# Mutations at the interface between a minibinder and a PEP-CTERM domain-containing protein

The target was a PEP-CTERM protein-sorting domain-containing protein from Pseudomonadota, or possibly one domain of it. Its binding site consisted mostly of loops, with small contributions from a helix and a strand.

Target sequence: MIATAAVTAAASSPLAAQANVEVLNEGFASLSGLTDWDRINRSVPAGIGWFQGNSDIFGAQSGAANSYAAANFLGATNGIGIVDNWLITPTLTLSGLTTLSFFTNRELVDGFDDLIEVRFSSGSGTDAAGFDTLLATIGGATDFPADWQQWSANLTVEGEGRFAFRYLGDPAVLSYVGLDTVRVVTAVPEPGGLLLLASGLGVLGLMRRRERQ

Starting minibinder, 93 residues: RDLAEFLYEHGGKPGADPLSRAVREGVISGEVAAEVRRQYSERIADFDEDLDPEEVFREALEAARDEFEDLDEDEIEEIKERALEIYREIMGR

The two are predicted to dock like this:
């Protein structure tokens, strides 16, 4: 006759994964509907800003075929002058380790020099000023793949911030680029005690099992 | 008027570019395309309602003639006509 002793495994996992929160996930279904984003064309002379993707050139990374943000050499009027075309996220609240990820594509044109700079500005605003932190350069001295390519950039920040995608260069050698699936994930403040507690409970559980043996 | 406005007005899509297409199809090199774009853009910068954009594109192709290294006249004319076909497919409807 017997009572079966049940041994309860230690309640905690070995370590909780670092908690993150997604504060932005944009697939550009309707660029014109993104009233909390800023599209600022600083080209000289200023032509068309960032616009809704043209699926006759290439389809979106995900979603409907035109669901991406596009920019081209007509950022400068008639393709003359300097292209300097900005697409800026809403102000986001960030906490510690923050990861920006996005996809880029371009039309394959051998000898052309499409270029996207990815930048960050702490604080809030609705202009293109203060983006002094360069996170990535796609094109120029680095490759710009002519397929949808994912990129990511990490930074550690606290408080409000904005990300910018800047399409720039001599319009004579620019063509057409796409940007899709812009995501920002930021750390949830991790209570140091909670993480330590989870680790300690796991270790104690293992030691208790050994001693009972 | 600018080229982006022209494309919207005629049902074209932003980003339609016959020179980029011509490079992708191997009709012209990127170096030739950049020069044709400069020539085309400069000519349409003073665009008014009387200007024919296709003829301006043809003139831009001719103005870039010196970029067609190692080709004879017949080869250059063939390339120009193929680039104009691409232009018509994209810009004309």
């Amino acid at each position: 006759m017997i009572a079966t002793a049940a041994v309860t495994a230690a309640a905690s996992s070995p370590l909780a994964a670092q908690a993150n929160v997604e504060v932005l996930n944009e697939g550009f279904a309707s660029l014109s509907g993104l009233t909390d984003w800023d599209r600022i064309n600083r080209s000289v002379p200023a032509g068309i800003g960032w616009f809704q993707g043209n699926s006759d050139i290439f389809g979106a990374q995900s979603g409907a075929a035109n669901s991406y943000a596009a920019a081209n050499f007509l950022g400068a009027t008639n393709g003359i002058g300097i292209v300097d075309n900005w697409l800026i996220t809403p102000t986001l609240t960030l906490s510690g380790l923050t990861t920006l990820s996005f996809f880029t594509n371009r039309e394959l044109v051998d000898g052309f020099d499409d270029l996207i700079e990815v930048r960050f500005s702490s604080g809030s605003g609705t202009d293109a000023a203060g983006f002094d932190t360069l996170l990535a350069t796609i094109g120029g001295a680095t490759d710009f793949p002519a397929d949808w390519q994912q990129w990511s950039a990490n930074l550690t920040v606290e408080g409000e911030g904005r990300f910018a995608f800047r399409y720039l260069g001599d319009p004579a050698v620019l063509s057409y680029v796409g940007l899709d699936t812009v995501r920002v994930v930021t750390a949830v403040p991790e209570p140091g005690g909670l993480l330590l507690l989870a680790s300690g409970l796991g270790v104690l559980g293992l030691m208790r099992r050994r001693e009972r043996q | 008027r600018d080229l982006a406005e022209f494309l919207y007005e005629h049902g074209g899509k932003p980003g339609a570019d016959p020179l980029s297409r011509a490079v992708r199809e191997g009709v012209i090199s990127g170096e030739v395309a950049a020069e044709v774009r400069r020539q085309y853009s400069e000519r349409i910068a003073d665009f008014d309602e009387d200007l024919d954009p296709e003829e301006v594109f043809r003139e831009a192709l001719e103005a870039a003639r010196d970029e067609f290294e190692d080709l004879d006249e017949d080869e250059i004319e063939e390339i120009k006509e193929r680039a104009l076909e691409i232009y018509r497919e994209i810009m004309g409807r």

Initially, the binder's N-terminus lay against target Leu74, Thr77 and Asn78, and the loop after helix 1 met target Phe51, Asn54 and Asp56. Binder helices 2 and 3 covered a surface that included target Phe73, Val109, Phe112 and Ala172. All structures were computed, and every binding outcome was a prediction from a modeled interface, not a measurement.

(1) The interaction made by the G15F/A34Y candidate was predicted to lose much of its strength against the starting design, which remained the incumbent. Binder Gly15, in the loop, had grazed target Phe51, Ile57, Asn72 and Tyr176, while Ala34 in binder helix 3 had lain near target Phe112 and Ala172. No reliable pose emerged, possibly because one or both rings lacked room.

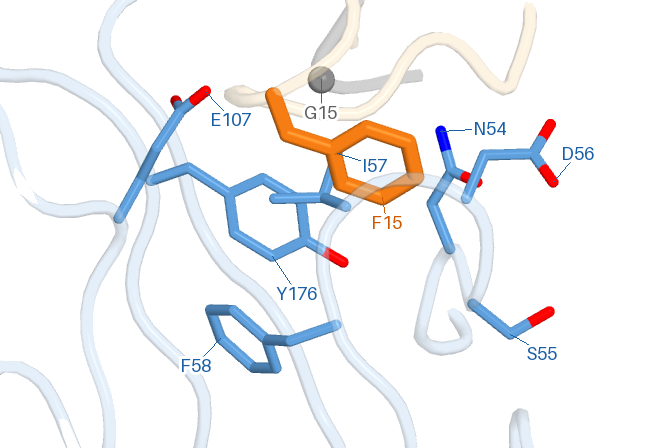
G15F overlaid on the earlier pose, with the old residue gray, the new side chain orange and target residues including Asn54, Ile57 and Tyr176 blue. Each close-up shows one of several predicted models, with close polar atoms joined by dashes; the text follows the consensus of the predictions, so the two can differ.

(2) Carrying A34I and I44V, the binder was predicted to bind about as well as the incumbent, which was retained. In helix 3, binder Ile34 packed against target Phe112 and Ala172, which alanine had only brushed, but binder Arg38 lost its packing with that same Ala172. These effects may have canceled. Binder residue 44 stayed at the fringe of target Asn78.

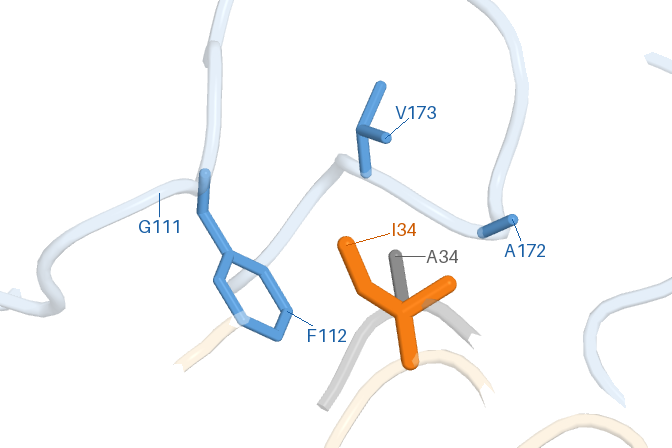
A34I beside target Gly111, Phe112, Ala172 and Val173.

(3) K13L with P14V was a probable severe impairment of binding, and no dependable complex was modeled. Binder Lys13 had packed against target Asn54 and formed a salt bridge with target Asp56. Its loop neighbor Pro14 had rested on target Phe51 and made a backbone hydrogen bond to target Asn54. Losing the charge, proline's backbone restraint or both may have unseated the loop.

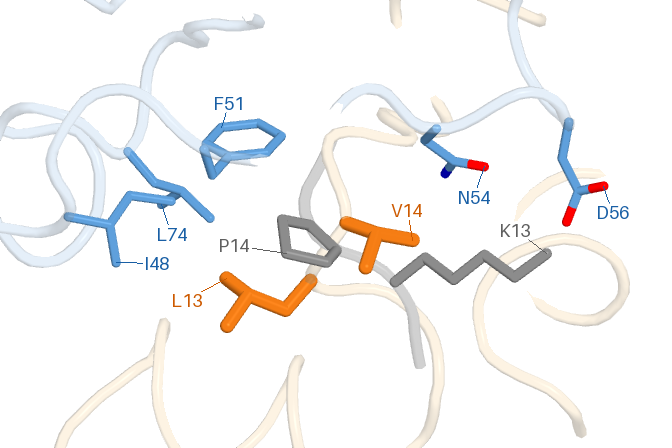
P14V and K13L with target Ile48, Phe51, Asn54, Asp56 and Leu74.

(4) In the L3N/S41L candidate, the predicted bond with the target was stronger than in the incumbent, and both mutations were carried forward. Binder Ser41, in helix 3, had hydrogen-bonded to the target Asn78 backbone and touched target Ile80. Leucine instead packed against target Phe73, Asn78 and Gly79. In helix 1, binder Asn3 kept neither leucine's packing with target Leu74 nor its backbone bond to target Asn78. Binder Arg37 gained a hydrogen bond to the target Ala172 backbone, while binder Ser20 lost one to target Ser175. Nonpolar burial at position 41 plausibly outweighed the losses, although neither mutation was tested alone.

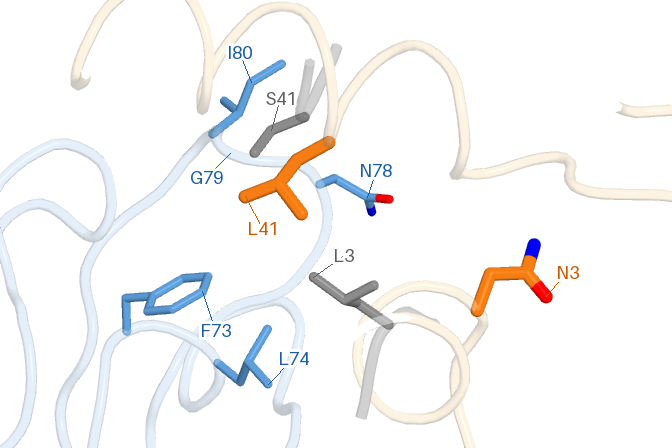
S41L and L3N with target Phe73, Leu74, Asn78, Gly79 and Ile80.

(5) Applied to the incumbent, K13N and R37K were predicted to be highly detrimental to binding, leaving no credible pose. Binder Arg37, in helix 3, had packed against target Phe73, Phe112 and Ala172 and hydrogen-bonded to the target backbone at Pro171, Ala172 and Leu174. Lysine kept the charge but lacked the flat guanidinium group suited to bridging several carbonyls. Binder Asn13 also could not form the salt bridge to target Asp56, so this candidate alone did not identify the cause.

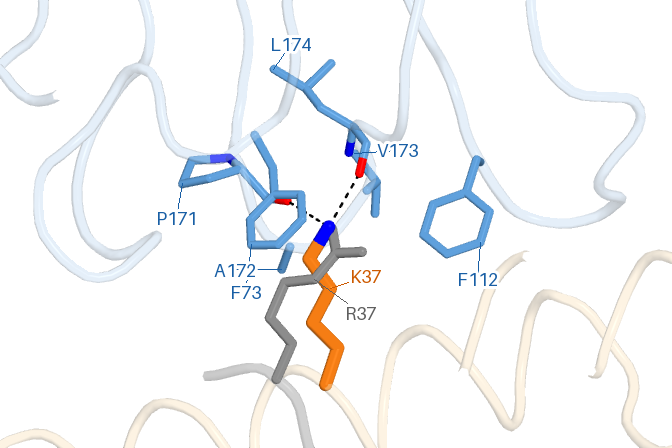
R37K among target Phe73, Phe112 and Pro171 through Leu174.

(6) For the R37E/E42K candidate, computed binding was far weaker than that of the incumbent, and its placement was uncertain. Binder Glu42 had only skimmed target Asn78. The likelier cause was therefore binder Glu37, whose carboxylate could not donate hydrogen bonds to the target carbonyls that arginine had engaged.

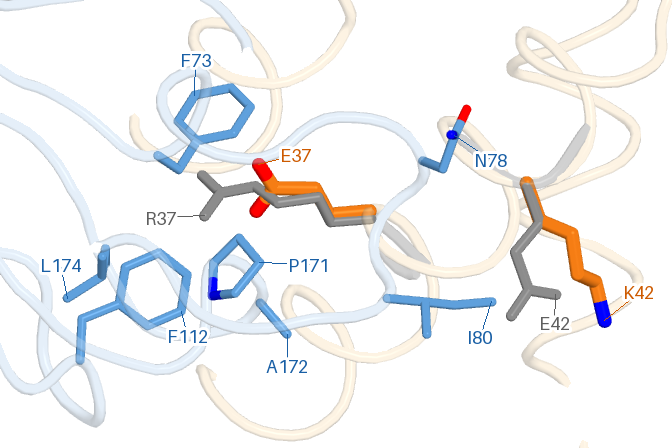
R37E and E42K overlaid on the earlier pose, with target Phe73, Asn78, Phe112 and Pro171.

(7) The modeled interaction of the K13N/A45S candidate gained strength over the incumbent, and both mutations were kept. Binder Asn13 gave up lysine's contacts with target Asn54 and Asp56 and only brushed target Gln52. Binder Ser45, in helix 3, packed against target Asn78 as alanine had. Binder Asp2 and Asn3 gained hydrogen bonds to that same Asn78, and Asp2 also packed against it, while binder Leu41 and Arg24 lost packing with target Asn78 and Glu107, respectively. A better-seated N-terminus may have explained the gain. The tolerance of K13N here also pointed to R37K as the main liability in candidate 5.

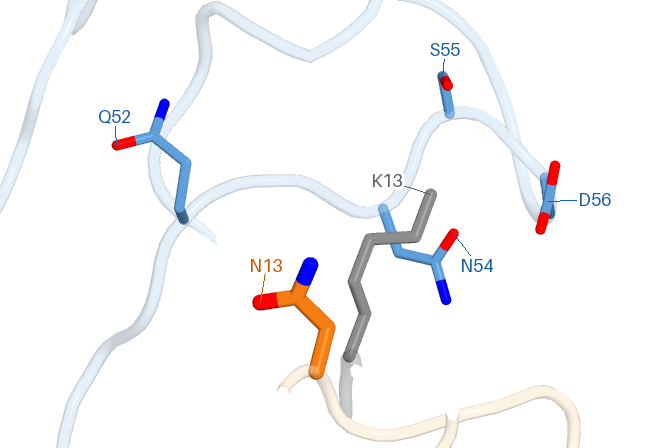
K13N near target Gln52, Asn54, Ser55 and Asp56.

(8) Carrying G30E and R37A, the binder was expected to bind far worse than the incumbent. Binder Ala37 retained only the packing with target Phe112, and binder Glu30, also in helix 3, met target Gly111. The pose shifted: binder His10 and Gly11 found new contacts, while binder Asp2 left target Thr77 and Asn78. Loss of arginine's hydrogen bonds was a plausible cause, though G30E could have contributed.

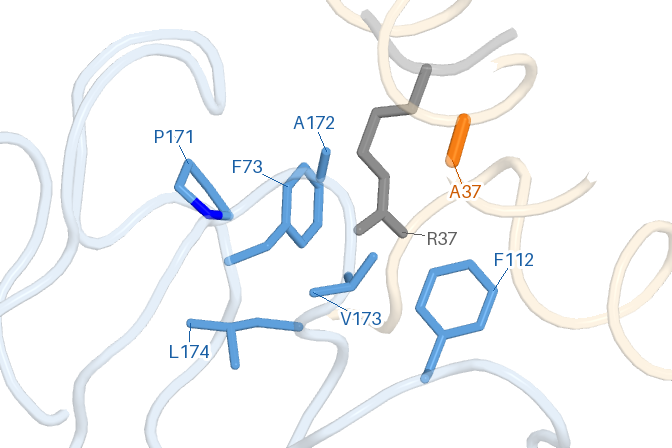
R37A with target Phe73, Phe112 and Pro171 through Leu174.

(9) A16P with I90V was a probable improvement in binding, and this candidate became the incumbent. Binder Pro16 packed against target Ile57, which alanine had hardly reached, and binder Pro14 gained packing with target Leu74. Binder residue 90, in helix 5, made no persistent target contact before or after. Proline may have added nonpolar contact while stiffening the loop, but an indirect effect of I90V was not excluded.

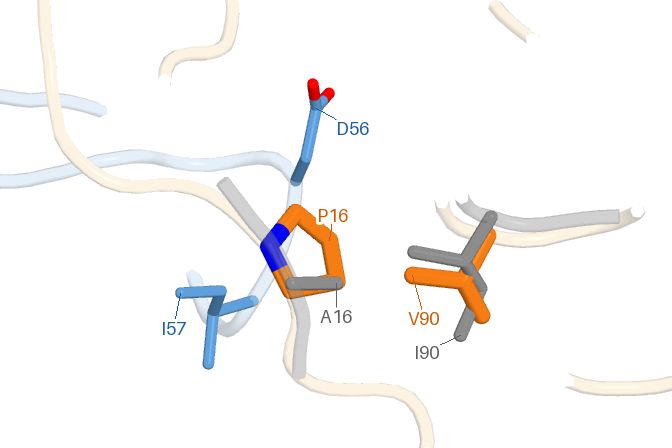
A16P and I90V, shown with target Asp56 and Ile57.

(10) In the G15Y/S20R candidate, the computed bond with the target was much weaker than in the incumbent, with no trustworthy pose. Binder Gly15 had lightly touched target Asn54 and Ile57, and Ser20 in binder helix 2 had bordered target Glu107, Val109, Phe112 and Ser175. As in candidate 1, sparse contact around a small residue may not have meant room for a large one.

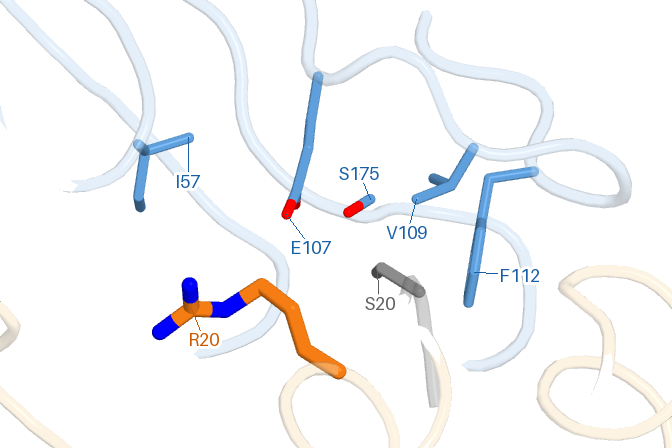
S20R with target Ile57, Glu107, Val109, Phe112 and Ser175.

(11) Applied together, S20Y and S45H were predicted to be strongly detrimental to binding relative to the incumbent. Rings replaced two small binder serines, one near target Val109 and Phe112 and the other against target Asn78. Crowding was conceivable at either site, but no reliable complex was available to show it.

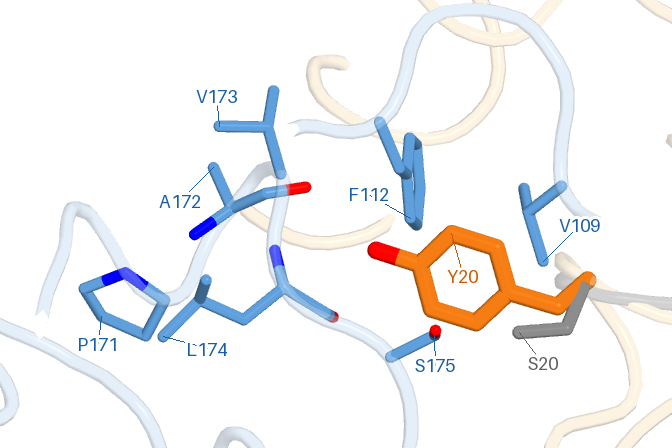
S20Y overlaid on the earlier pose, near target Val109, Phe112 and Ser175.

(12) The R24Y/A33F candidate had far weaker predicted binding than the incumbent and no well-defined pose. Binder Arg24, in helix 2, had formed a salt bridge with target Glu107, which tyrosine could not reproduce. Binder Ala33, in helix 3, already lay against target Phe112, so an added ring may have forced the surfaces apart.

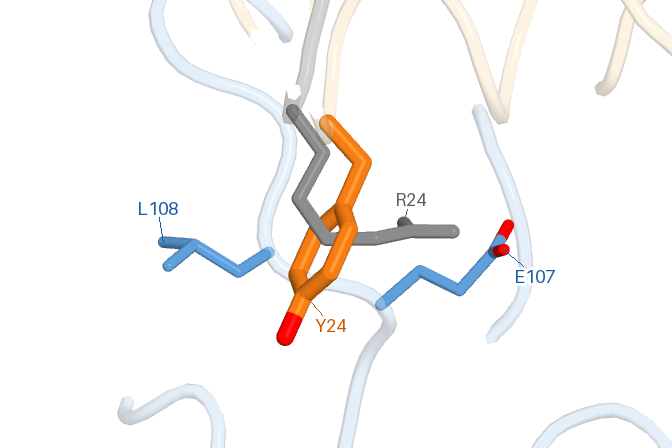
R24Y overlaid on the earlier pose, beside target Glu107 and Leu108.

(13) The interaction made by the H10F/N13L candidate was predicted to lose a great deal of strength against the incumbent. In the loop, binder Phe10 replaced histidine's hydrogen bond to target Asp56 with simple packing. Binder Leu13 met target Gln52 and Asn54, whereas asparagine had rested on target Phe51, and binder Pro14 lost target Leu74. Covering polar target groups with side chains unable to hydrogen-bond may have been costly.

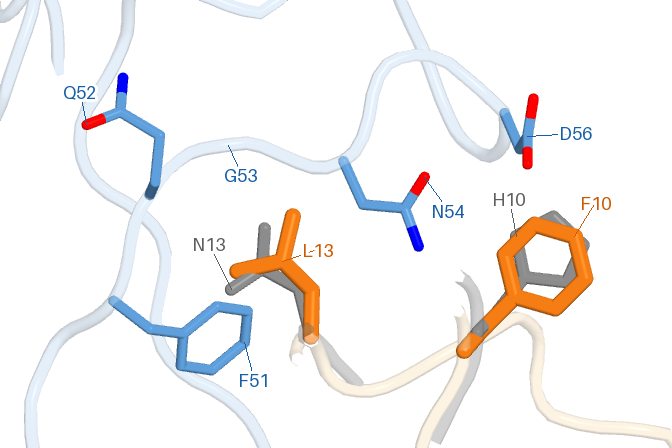
N13L and H10F with target Phe51, Gln52, Asn54 and Asp56.

(14) Carrying R37Y and L41K, the binder was modeled as binding far worse than the incumbent and could not be placed reliably. Tyrosine was unlikely to reproduce binder Arg37's hydrogen bonds to the target backbone at Pro171 and Leu174. Lysine introduced a charge where binder Leu41 had packed against target Phe73, Gly79 and Ile80. Either change might have sufficed.

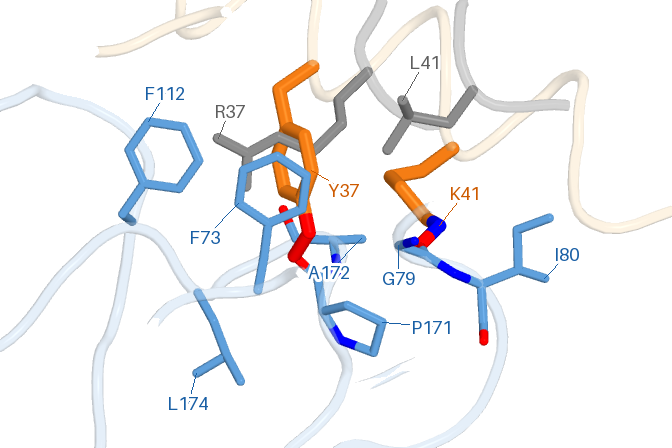
R37Y and L41K with target Phe73, Ile80, Phe112, Pro171 and Leu174.

(15) D2Y with R37V was a probable major impairment relative to the incumbent, without a convincing pose. Binder Asp2 had packed against target Thr77 and hydrogen-bonded to the target Asn78 backbone. Tyrosine may have disrupted these contacts, while the short, nonpolar binder Val37 could supply none of arginine's side-chain hydrogen bonds.

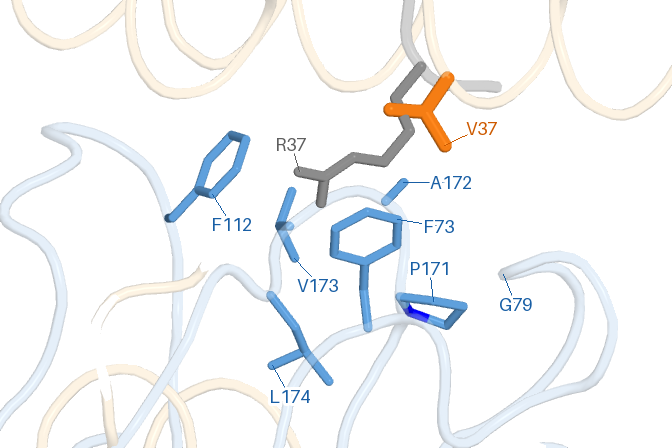
R37V overlaid on the earlier pose, among target Phe73, Phe112, Pro171 and Leu174.

(16) In the A33Q/S45T candidate, the predicted bond with the target was far weaker than in the incumbent, and the binding geometry was unresolved. Both mutations enlarged residues in binder helix 3 that already met the target, at its Phe112 and Asn78, respectively. A tight fit was possible, but the earlier contacts did not explain so large a loss.

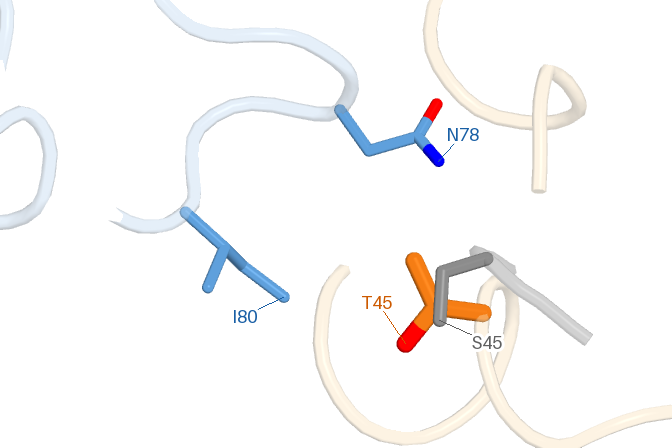
S45T beside target Asn78 and Ile80.

(17) Applied to the incumbent, P14Q and L41S were predicted to be detrimental to binding and were not kept. Binder Gln14 retained packing with target Ile48 and Phe51 and the backbone bond to target Asn54, but lost target Leu74. Binder Ser41 exchanged packing with target Phe73 and Gly79 for a hydrogen bond to the target Asn78 backbone. Binder Asn13 gained contacts with target Ile48, Asn72 and Leu74, while binder Asp2, Ala4 and Glu5 each lost an interaction. Like candidate 4, this suggested a preference for leucine at binder position 41 without isolating it.

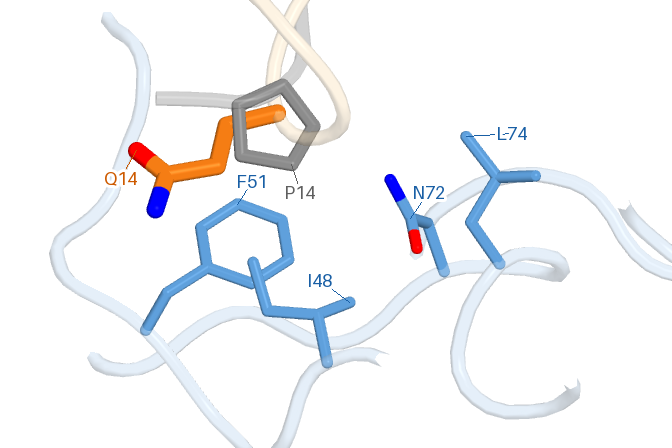
P14Q with target Ile48, Phe51, Asn72 and Leu74.

The best design overall was candidate 9, which carried L3N, K13N, A16P, S41L, A45S and I90V. Its interface was modeled with confidence, and its predicted binding was far better than that of the starting design.

Final sequence: RDNAEFLYEHGGNPGPDPLSRAVREGVISGEVAAEVRRQYLERISDFDEDLDPEEVFREALEAARDEFEDLDEDEIEEIKERALEIYREVMGR

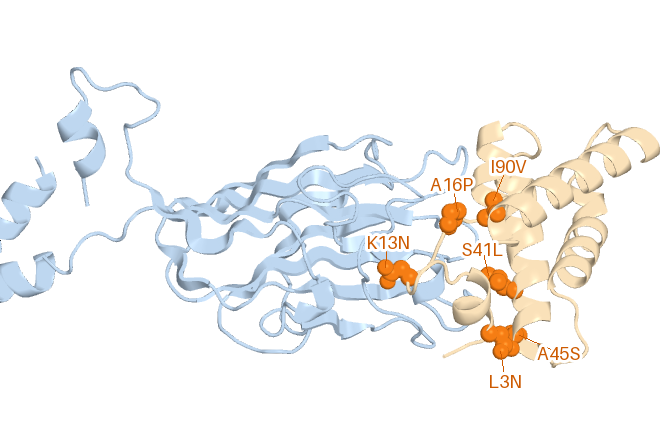
The final complex, with the target pale blue, the binder pale orange and side chains that differ from the start as orange spheres.

Taken together, the predictions favored arginine at binder position 37, packed against target Phe73 and Phe112 and hydrogen-bonded to the target backbone at Pro171 and Leu174. Every candidate that replaced it, even with lysine, fared far worse, although each carried a second mutation. Nearby, they favored nonpolar binder Leu41 against target Phe73, Gly79 and Ile80. In the binder loop, they favored prolines at 14 and 16, facing target Phe51 and Ile57, and polar residues at 10 and 13, with no charge needed at 13. The preferred design also held target Asn78 through its N-terminal residues and Ser45, and paired binder Arg24 and Arg38 with target Glu107 and Asp170. Subject to the same limits of paired mutations, the predictions argued against bulky residues at binder positions 15 and 20, enlargement at 33 or beyond serine at 45, and nonpolar side chains over target Gln52, Asn54 and Asp56.